# Designing a minibinder against a SocA-like Panacea domain

The target is a bacterial antitoxin SocA-like Panacea domain-containing protein.

Target sequence: MLNERKVTQMAAYFLHKRGGRMSHLKLMKLLYLADRESLRLYGLSMSGDCMVSMPHGPVLSMTLNLMDGDVESLPGGWESFISAKENHELALKTELQADTLDELSKADTDVLETIWQQFGNLSRWQIRDYTHQHCPEWEDPHGSSKPIGFEKLFQALGRSSDEAKRLADHIGEQHHIDELFATL

Starting binder: SNLEATNALLALGRVIAELLDQGFDRDSPEVRKALRRVEILYRILQATPEVSLGTKARVQRVHDRVNS

Modelled complex:
Amino acid sequence: MLNERKVTQMAAYFLHKRGGRMSHLKLMKLLYLADRESLRLYGLSMSGDCMVSMPHGPVLSMTLNLMDGDVESLPGGWESFISAKENHELALKTELQADTLDELSKADTDVLETIWQQFGNLSRWQIRDYTHQHCPEWEDPHGSSKPIGFEKLFQALGRSSDEAKRLADHIGEQHHIDELFATL
Amino acid sequence: SNLEATNALLALGRVIAELLDQGFDRDSPEVRKALRRVEILYRILQATPEVSLGTKARVQRVHDRVNS
Repeated sequence: MLNERKVTQMAAYFLHKRGGRMSHLKLMKLLYLADRESLRLYGLSMSGDCMVSMPHGPVLSMTLNLMDGDVESLPGGWESFISAKENHELALKTELQADTLDELSKADTDVLETIWQQFGNLSRWQIRDYTHQHCPEWEDPHGSSKPIGFEKLFQALGRSSDEAKRLADHIGEQHHIDELFATL
Repeated sequence: SNLEATNALLALGRVIAELLDQGFDRDSPEVRKALRRVEILYRILQATPEVSLGTKARVQRVHDRVNS
């Protein structure tokens, strides 16, 4: 399940590193690649979002809706820190304080920094092309969208079929736990 | 259901162990959230008469382990 506060802080981290503002396409690719790296290392994403193949590469589904203003942001969530999209860019609304990032553990910030070091200086089109060429889980949706299943994603990350299924089942377990607590 | 709550607690116990083994500390947001959820389910299950003594013992062992 999406942790809106956490993905907001991931986005704020990257925006801060870029000088406060960034192309929405580039930001989405950095966020996708950060979740992908967390899945590779730990078997869990940082954001808890679902992944979708789009024509310009893979995206985080609910995070895209937040970027586009298509869903209501929670108090203290996305719209508290991230501007509406203007001229294809998103910006930090406020100065970032160290104690504001209370959803990011040391392991999370290490992943974000790893992704920034590898991709932060690339153009939005270079990162998109990277995801087309180096993310086998991405399928060209021919002008539409296609869900990216976690089993396929773990296989793309180099896991055997059996391991990929086990890891995907663990993510499914966490989704069910989230639903249980939403009804309590 | 009591089965769903039991399975969730057991799964959270595994998640906590894996996060700690991967280098997350107990103050990390992920571990804190999982610990809070274990505590909630623990209290529900231990207070439920229909839950077998065997299940309560399994639930107790997980609770003890994650709080050690």

Every structure and every effect on binding described here is a computational prediction, not a measurement.

## Along the binder's first helix

The first variant carries Gln22→Arg, and its predicted interaction keeps about the strength of the reference, which for now is the starting binder. Gln22 rests against target Tyr42 and hydrogen-bonds to that residue's backbone. Arginine also lies on Tyr42, but bonds to the backbone of target Leu41 instead and comes near the like charge of target Arg159. One backbone bond replaces another, which may explain why so little changes. Gln22 stays.

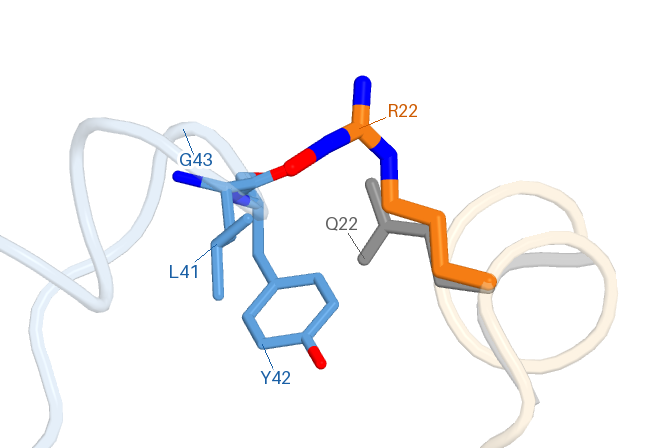
Gln22→Arg beside target Leu41, Tyr42 and Gly43, with the old side chain in gray, the new one in orange and the target's residues in blue. The close-ups each come from a single predicted structure, whose polar contacts are dashed; the description keeps to bonds found in a majority of the models.

With Glu18→Met, the binder's modelled hold on the target is tighter. The glutamate only grazes target His170, whereas methionine settles against Leu44 in a target loop. A flexible, nonpolar side chain suits a leucine neighbor and is easier to strip of water than a carboxylate, which probably accounts for the gain. This variant becomes the reference.

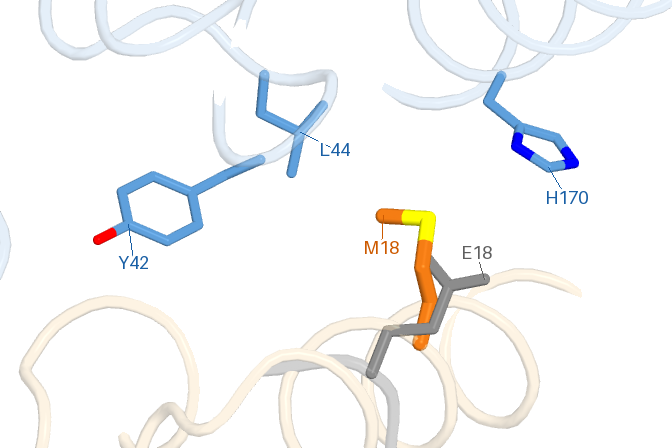
Glu18→Met with target Tyr42, Leu44 and His170.

Ala5→Lys, near the start of the helix, is predicted to be beneficial for binding. Alanine brushes target Leu180, and the longer lysine brushes Leu184 as well. Its hydrocarbon stem may cover a little more of these leucines, but such faint contacts do not fully explain the result. Lys5 is carried forward.

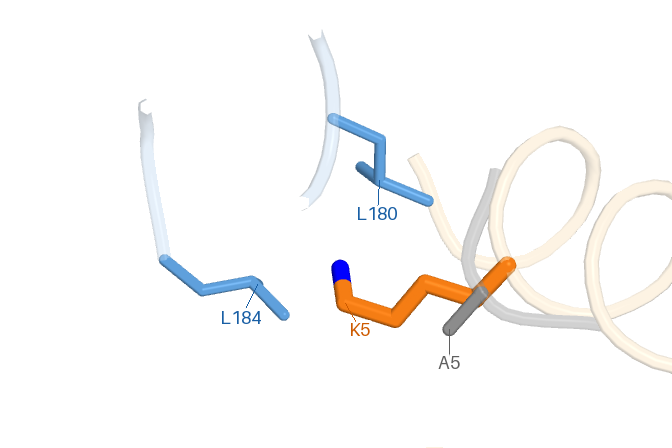
Ala5→Lys with target Leu180 and Leu184.

## Facing target Ile177 and Phe181

When the binder's Leu41, in helix 2, is shortened by Leu41→Val, predicted binding suffers. Both side chains lie against target Phe181, but in the variant the binder's Ala8 loses its contact with target Ile177. Valine has less reach and, being branched next to the backbone, is less comfortable in a helix. It may therefore shift how the binder seats, with consequences for helix 1. The reference keeps its leucine.

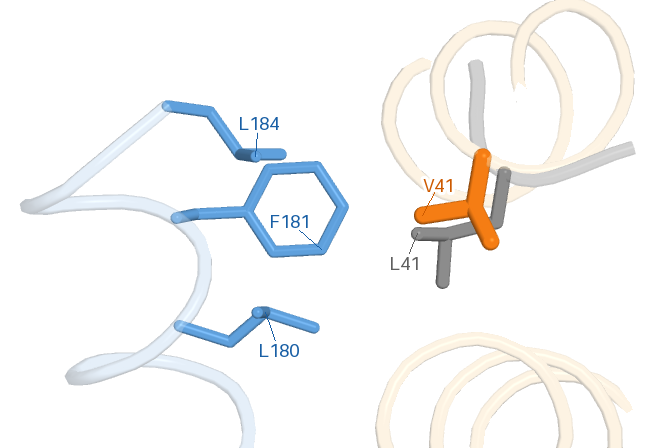
The binder's Leu41→Val with target Leu180, Phe181 and Leu184.

The next variant combines Glu4→His, Gln22→Trp and Ile40→Ala, and its computed interaction loses a great deal of strength against the reference. Beforehand, Glu4 skims target Leu180, Gln22 leans on Tyr42 and Ile40 sits against Phe181. Afterward the binder adopts a different pose, in which none of these positions touches the target consistently. Alanine removes nonpolar surface and tryptophan adds bulk, so either could unseat the binder, but the effects of the three substitutions cannot be separated. All are discarded.

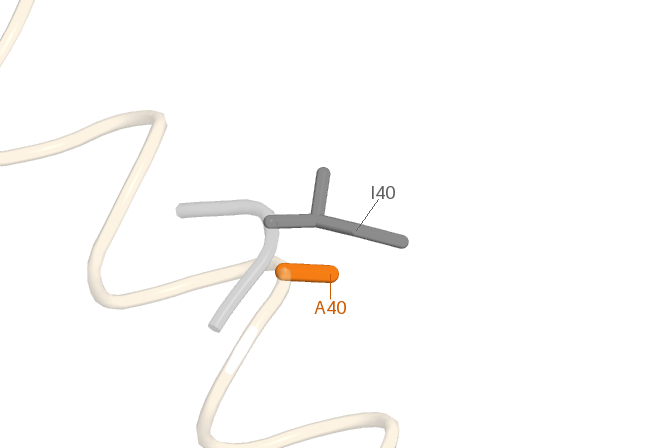
Ile40→Ala, with the old binder laid onto the new pose and no target residue close enough to draw.

Ala8→Gly makes the predicted hold much looser. Alanine's methyl group nestles against target Ile177, while glycine makes no lasting contact and the binder again docks differently. Glycine both removes that methyl and makes a helix more flexible, and either effect could be responsible. Even a very small side chain can matter to the whole pose. Ala8 is retained.

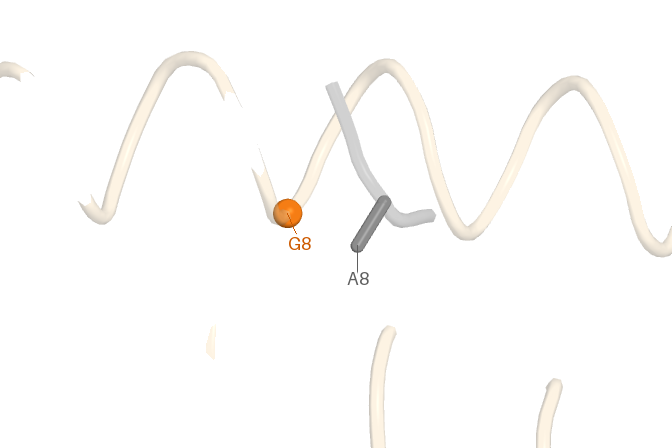
Ala8→Gly, with the old binder laid onto the new pose and no target residue within drawing range.

Enlarging the same residue with Ala8→Val is detrimental to modelled binding. Valine still meets target Ile177 and also reaches Leu180, as the binder's Leu41 now does too. The added contacts do not explain a loss. A plausible reading is that the space fits a methyl group, and that a branched side chain forces a less favorable seating. The reference is unchanged.

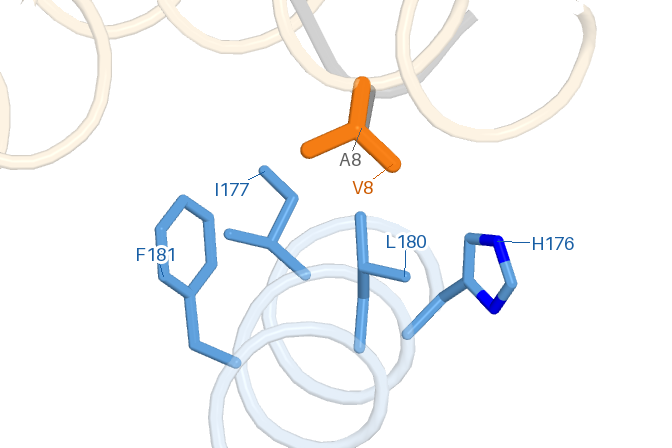
Ala8→Val with target His176, Ile177, Leu180 and Phe181.

## Charged positions and their neighbors

With Lys5→Glu, Phe24→Ile and Glu30→Gln together, predicted binding suffers severely. In the reference, Lys5 lightly touches target Leu180 and Leu184, and Phe24, in the loop after helix 1, lies against Tyr42 and Ala107. Glu30, in helix 2, forms a salt bridge with target Lys6, although it also sits near the like-charged Asp108. The variant cannot be placed on the target with confidence, so it has no new contacts to interpret. It reverses a charge, removes an aromatic ring and neutralizes a salt-bridge partner all at once, and any of these could contribute. None is kept.

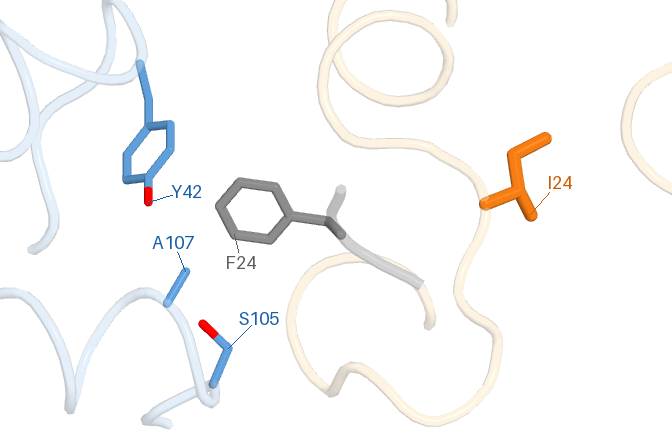
Phe24→Ile with target Tyr42, Ser105 and Ala107, the variant laid onto the earlier design's pose.

A variant bearing Lys5→Ala, Met18→Glu and Arg36→Glu is computed to interact far more weakly than the reference. Position 5 goes back to grazing only target Leu180, and position 18 trades its contact with Leu44 for a faint touch on His170. Position 36, in helix 2, has no consistent target contact as either residue. Undoing two earlier gains is a likely cause, though this variant alone cannot show what Glu36 contributes. The reference stands.

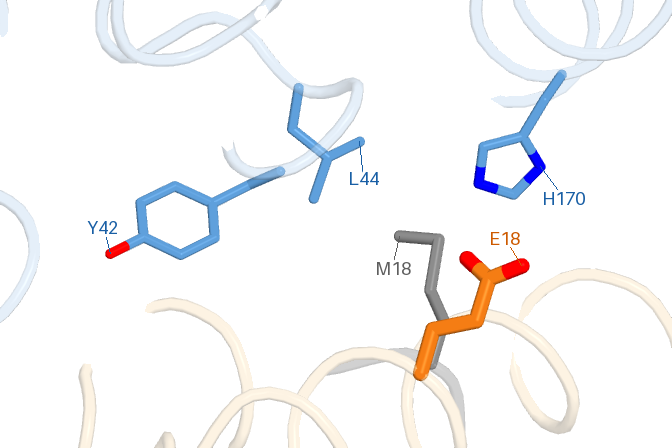
Met18→Glu with target Tyr42, Leu44 and His170.

After Arg37→Gln in helix 2, the expected hold is much looser. Arginine does two jobs here: its long side chain lies along target Ile177 and Phe181, and its charged tip forms a salt bridge with Asp178. The shorter, neutral glutamine keeps only the Phe181 contact, and the binder's Pro29 also comes away from target Glu103. This single substitution suggests that the site wants both length and positive charge. Arg37 remains.

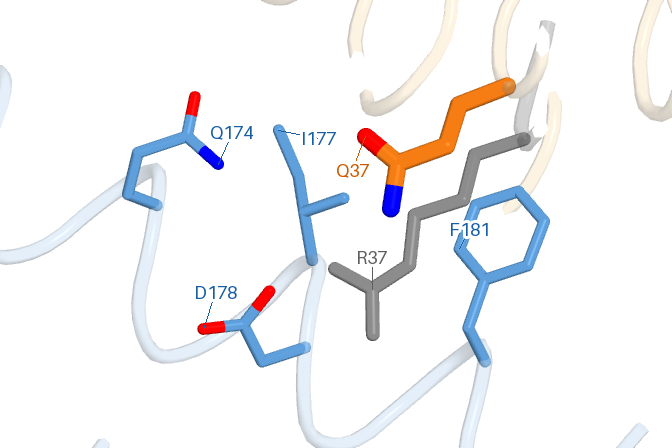
Arg37→Gln with target Gln174, Ile177, Asp178 and Phe181.

## Beside target His170

The prediction for Val15→His, in helix 1, is that it benefits binding. Valine hardly reaches target His170 and Gln174. Histidine fits against both, extends to Leu44 and hydrogen-bonds to His170. Its ring offers a flat surface along with polar nitrogens, which appears to suit this partly polar, partly nonpolar patch. The binder's Pro29 loses touch with target Glu103 here too, so that contact seems dispensable. The His15 variant is the new reference.

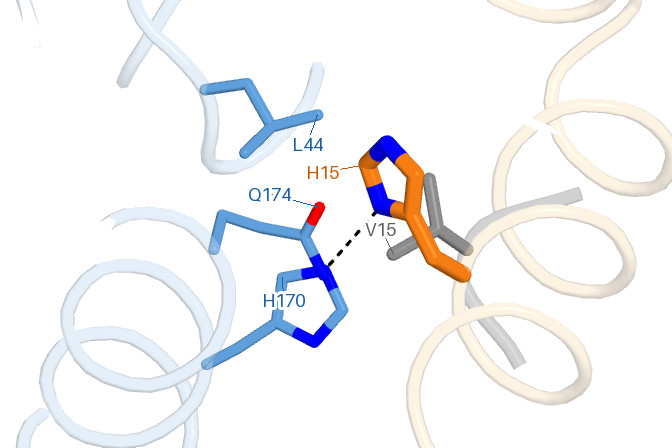
Val15→His with target Leu44, His170 and Gln174.

## The binder's second and third helices

With Arg65→Glu in helix 3, modelled binding is essentially unaffected. Neither side chain makes a steady contact with the target, which is probably why a full charge reversal is tolerated. The reference keeps Arg65.

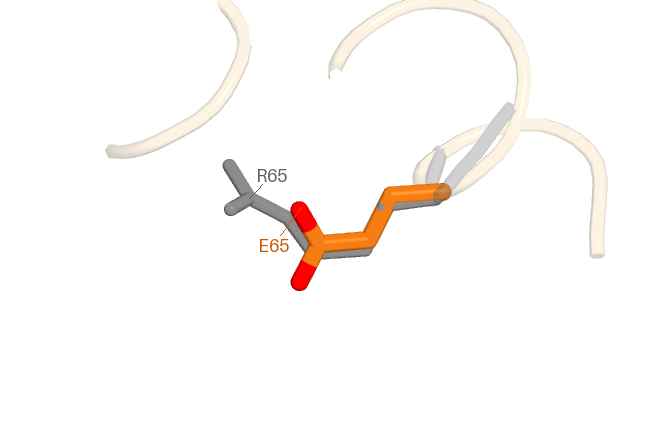
Arg65→Glu, with no target residue near enough to be drawn.

The variant with Arg36→Glu alone roughly matches the reference in predicted strength. As before, position 36 engages no target residue consistently. This points to the reversions at positions 5 and 18 as the cause of the earlier large loss, although the comparison is imperfect because His15 is now present. The substitution is not adopted from this variant.

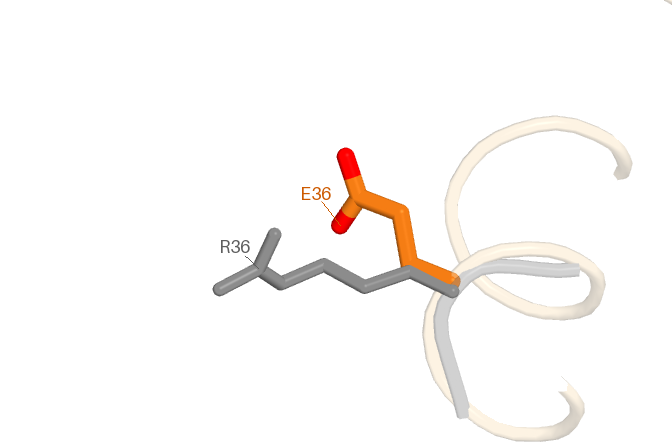
Arg36→Glu on its own, with no target residue close enough to draw.

Combining Arg36→Glu with Gly54→Glu and Val62→Thr, the latter two in helix 3, tightens the computed hold. None of these positions has a stable contact with the target before or after, so contacts do not explain the gain. Replacing a helical glycine might steady the fold, and the binder's net charge also shifts, but these are conjectures. Glu36 alone made little difference, and neither of the others is tested separately. All three enter the reference together.

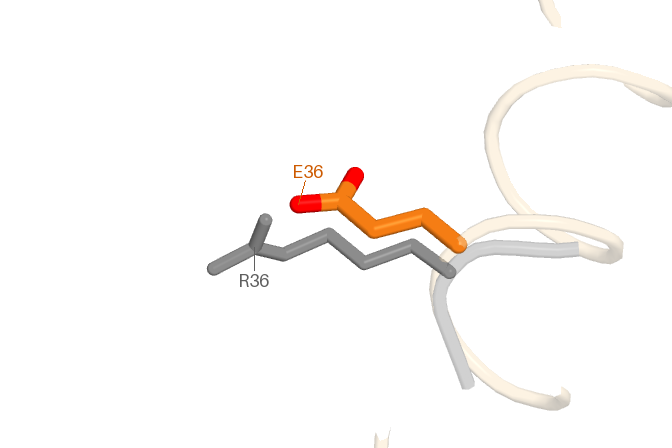
Arg36→Glu in the combined variant, with no target residue within drawing range.

## Opposite target Ile177

Ala8→Ile is strongly detrimental to predicted binding. Like valine, isoleucine keeps the contact with target Ile177 and adds Leu180. Elsewhere, the binder's Lys33 gains a salt bridge with target Asp178, while its Glu30 loses a hydrogen bond to target Ser105. These distant changes suggest that the bulkier side chain nudges the whole binder. Since glycine, valine and isoleucine all fare worse, alanine's small size and liking for helices seem to be what this position needs. Ala8 stays.

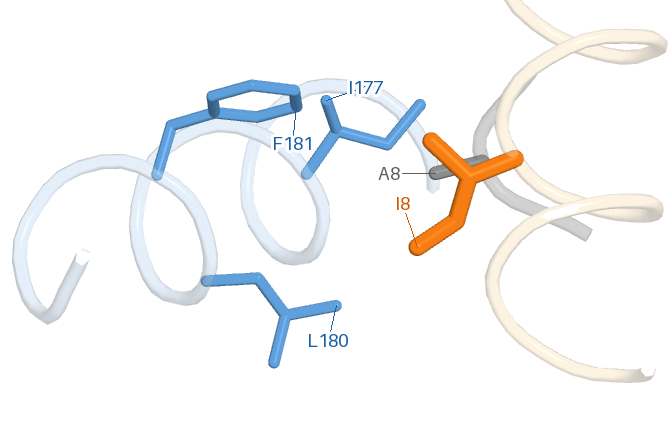
Ala8→Ile with target Ile177, Leu180 and Phe181.

## What this target wants from a binder

The best design carries Ala5→Lys, Val15→His, Glu18→Met, Arg36→Glu, Gly54→Glu and Val62→Thr. It is predicted to bind far better than the starting binder, and its interface is modelled with confidence.

Final binder: SNLEKTNALLALGRHIAMLLDQGFDRDSPEVRKALERVEILYRILQATPEVSLETKARVQRTHDRVNS

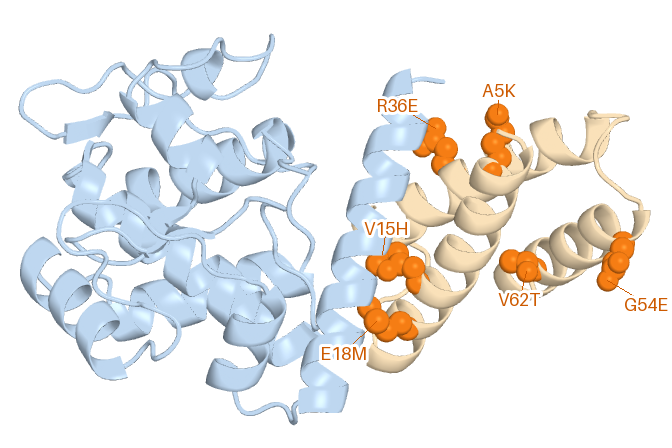
The final complex, with the target in pale blue, the binder in pale orange and the side chains that differ from the start as orange spheres.

The predictions favor close-fitting nonpolar side chains along the target helix that bears Ile177 and Phe181. The binder's Ala8 and Leu12 meet Ile177, while its Ile40 and Leu41 cover Phe181. Position 8 does best as alanine, and position 41 prefers leucine to valine. Position 37 favors a long, positive side chain that can lie on Phe181 while pairing with target Asp178. At the edge, lysine beats alanine at position 5, for less certain reasons.

Around target Leu44 and His170, the models prefer a hydrogen-bonding ring at position 15 and a flexible nonpolar chain at position 18. Target Tyr42 accepts glutamine or arginine at position 22 and is also met by the binder's Phe24. Binder Arg14 pairs with target Glu173, binder Glu30 with target Lys6 and Ser105, and binder Pro29 rests on Ser105. Positions 12, 14, 24, 29, 30 and 40 are never changed alone, so their individual importance is inferred from the modelled contacts.

The predictions argue against glycine or a branched side chain at position 8, a return to glutamate at 18, a shorter neutral residue at 37, and changing several of the main contact residues at once. Positions 36 and 65 tolerate charge reversal, and changes away from the interface can help as a group. Above all, the models favor side chains that suit the space and chemistry available, since extra contacts alone do not guarantee better predicted binding.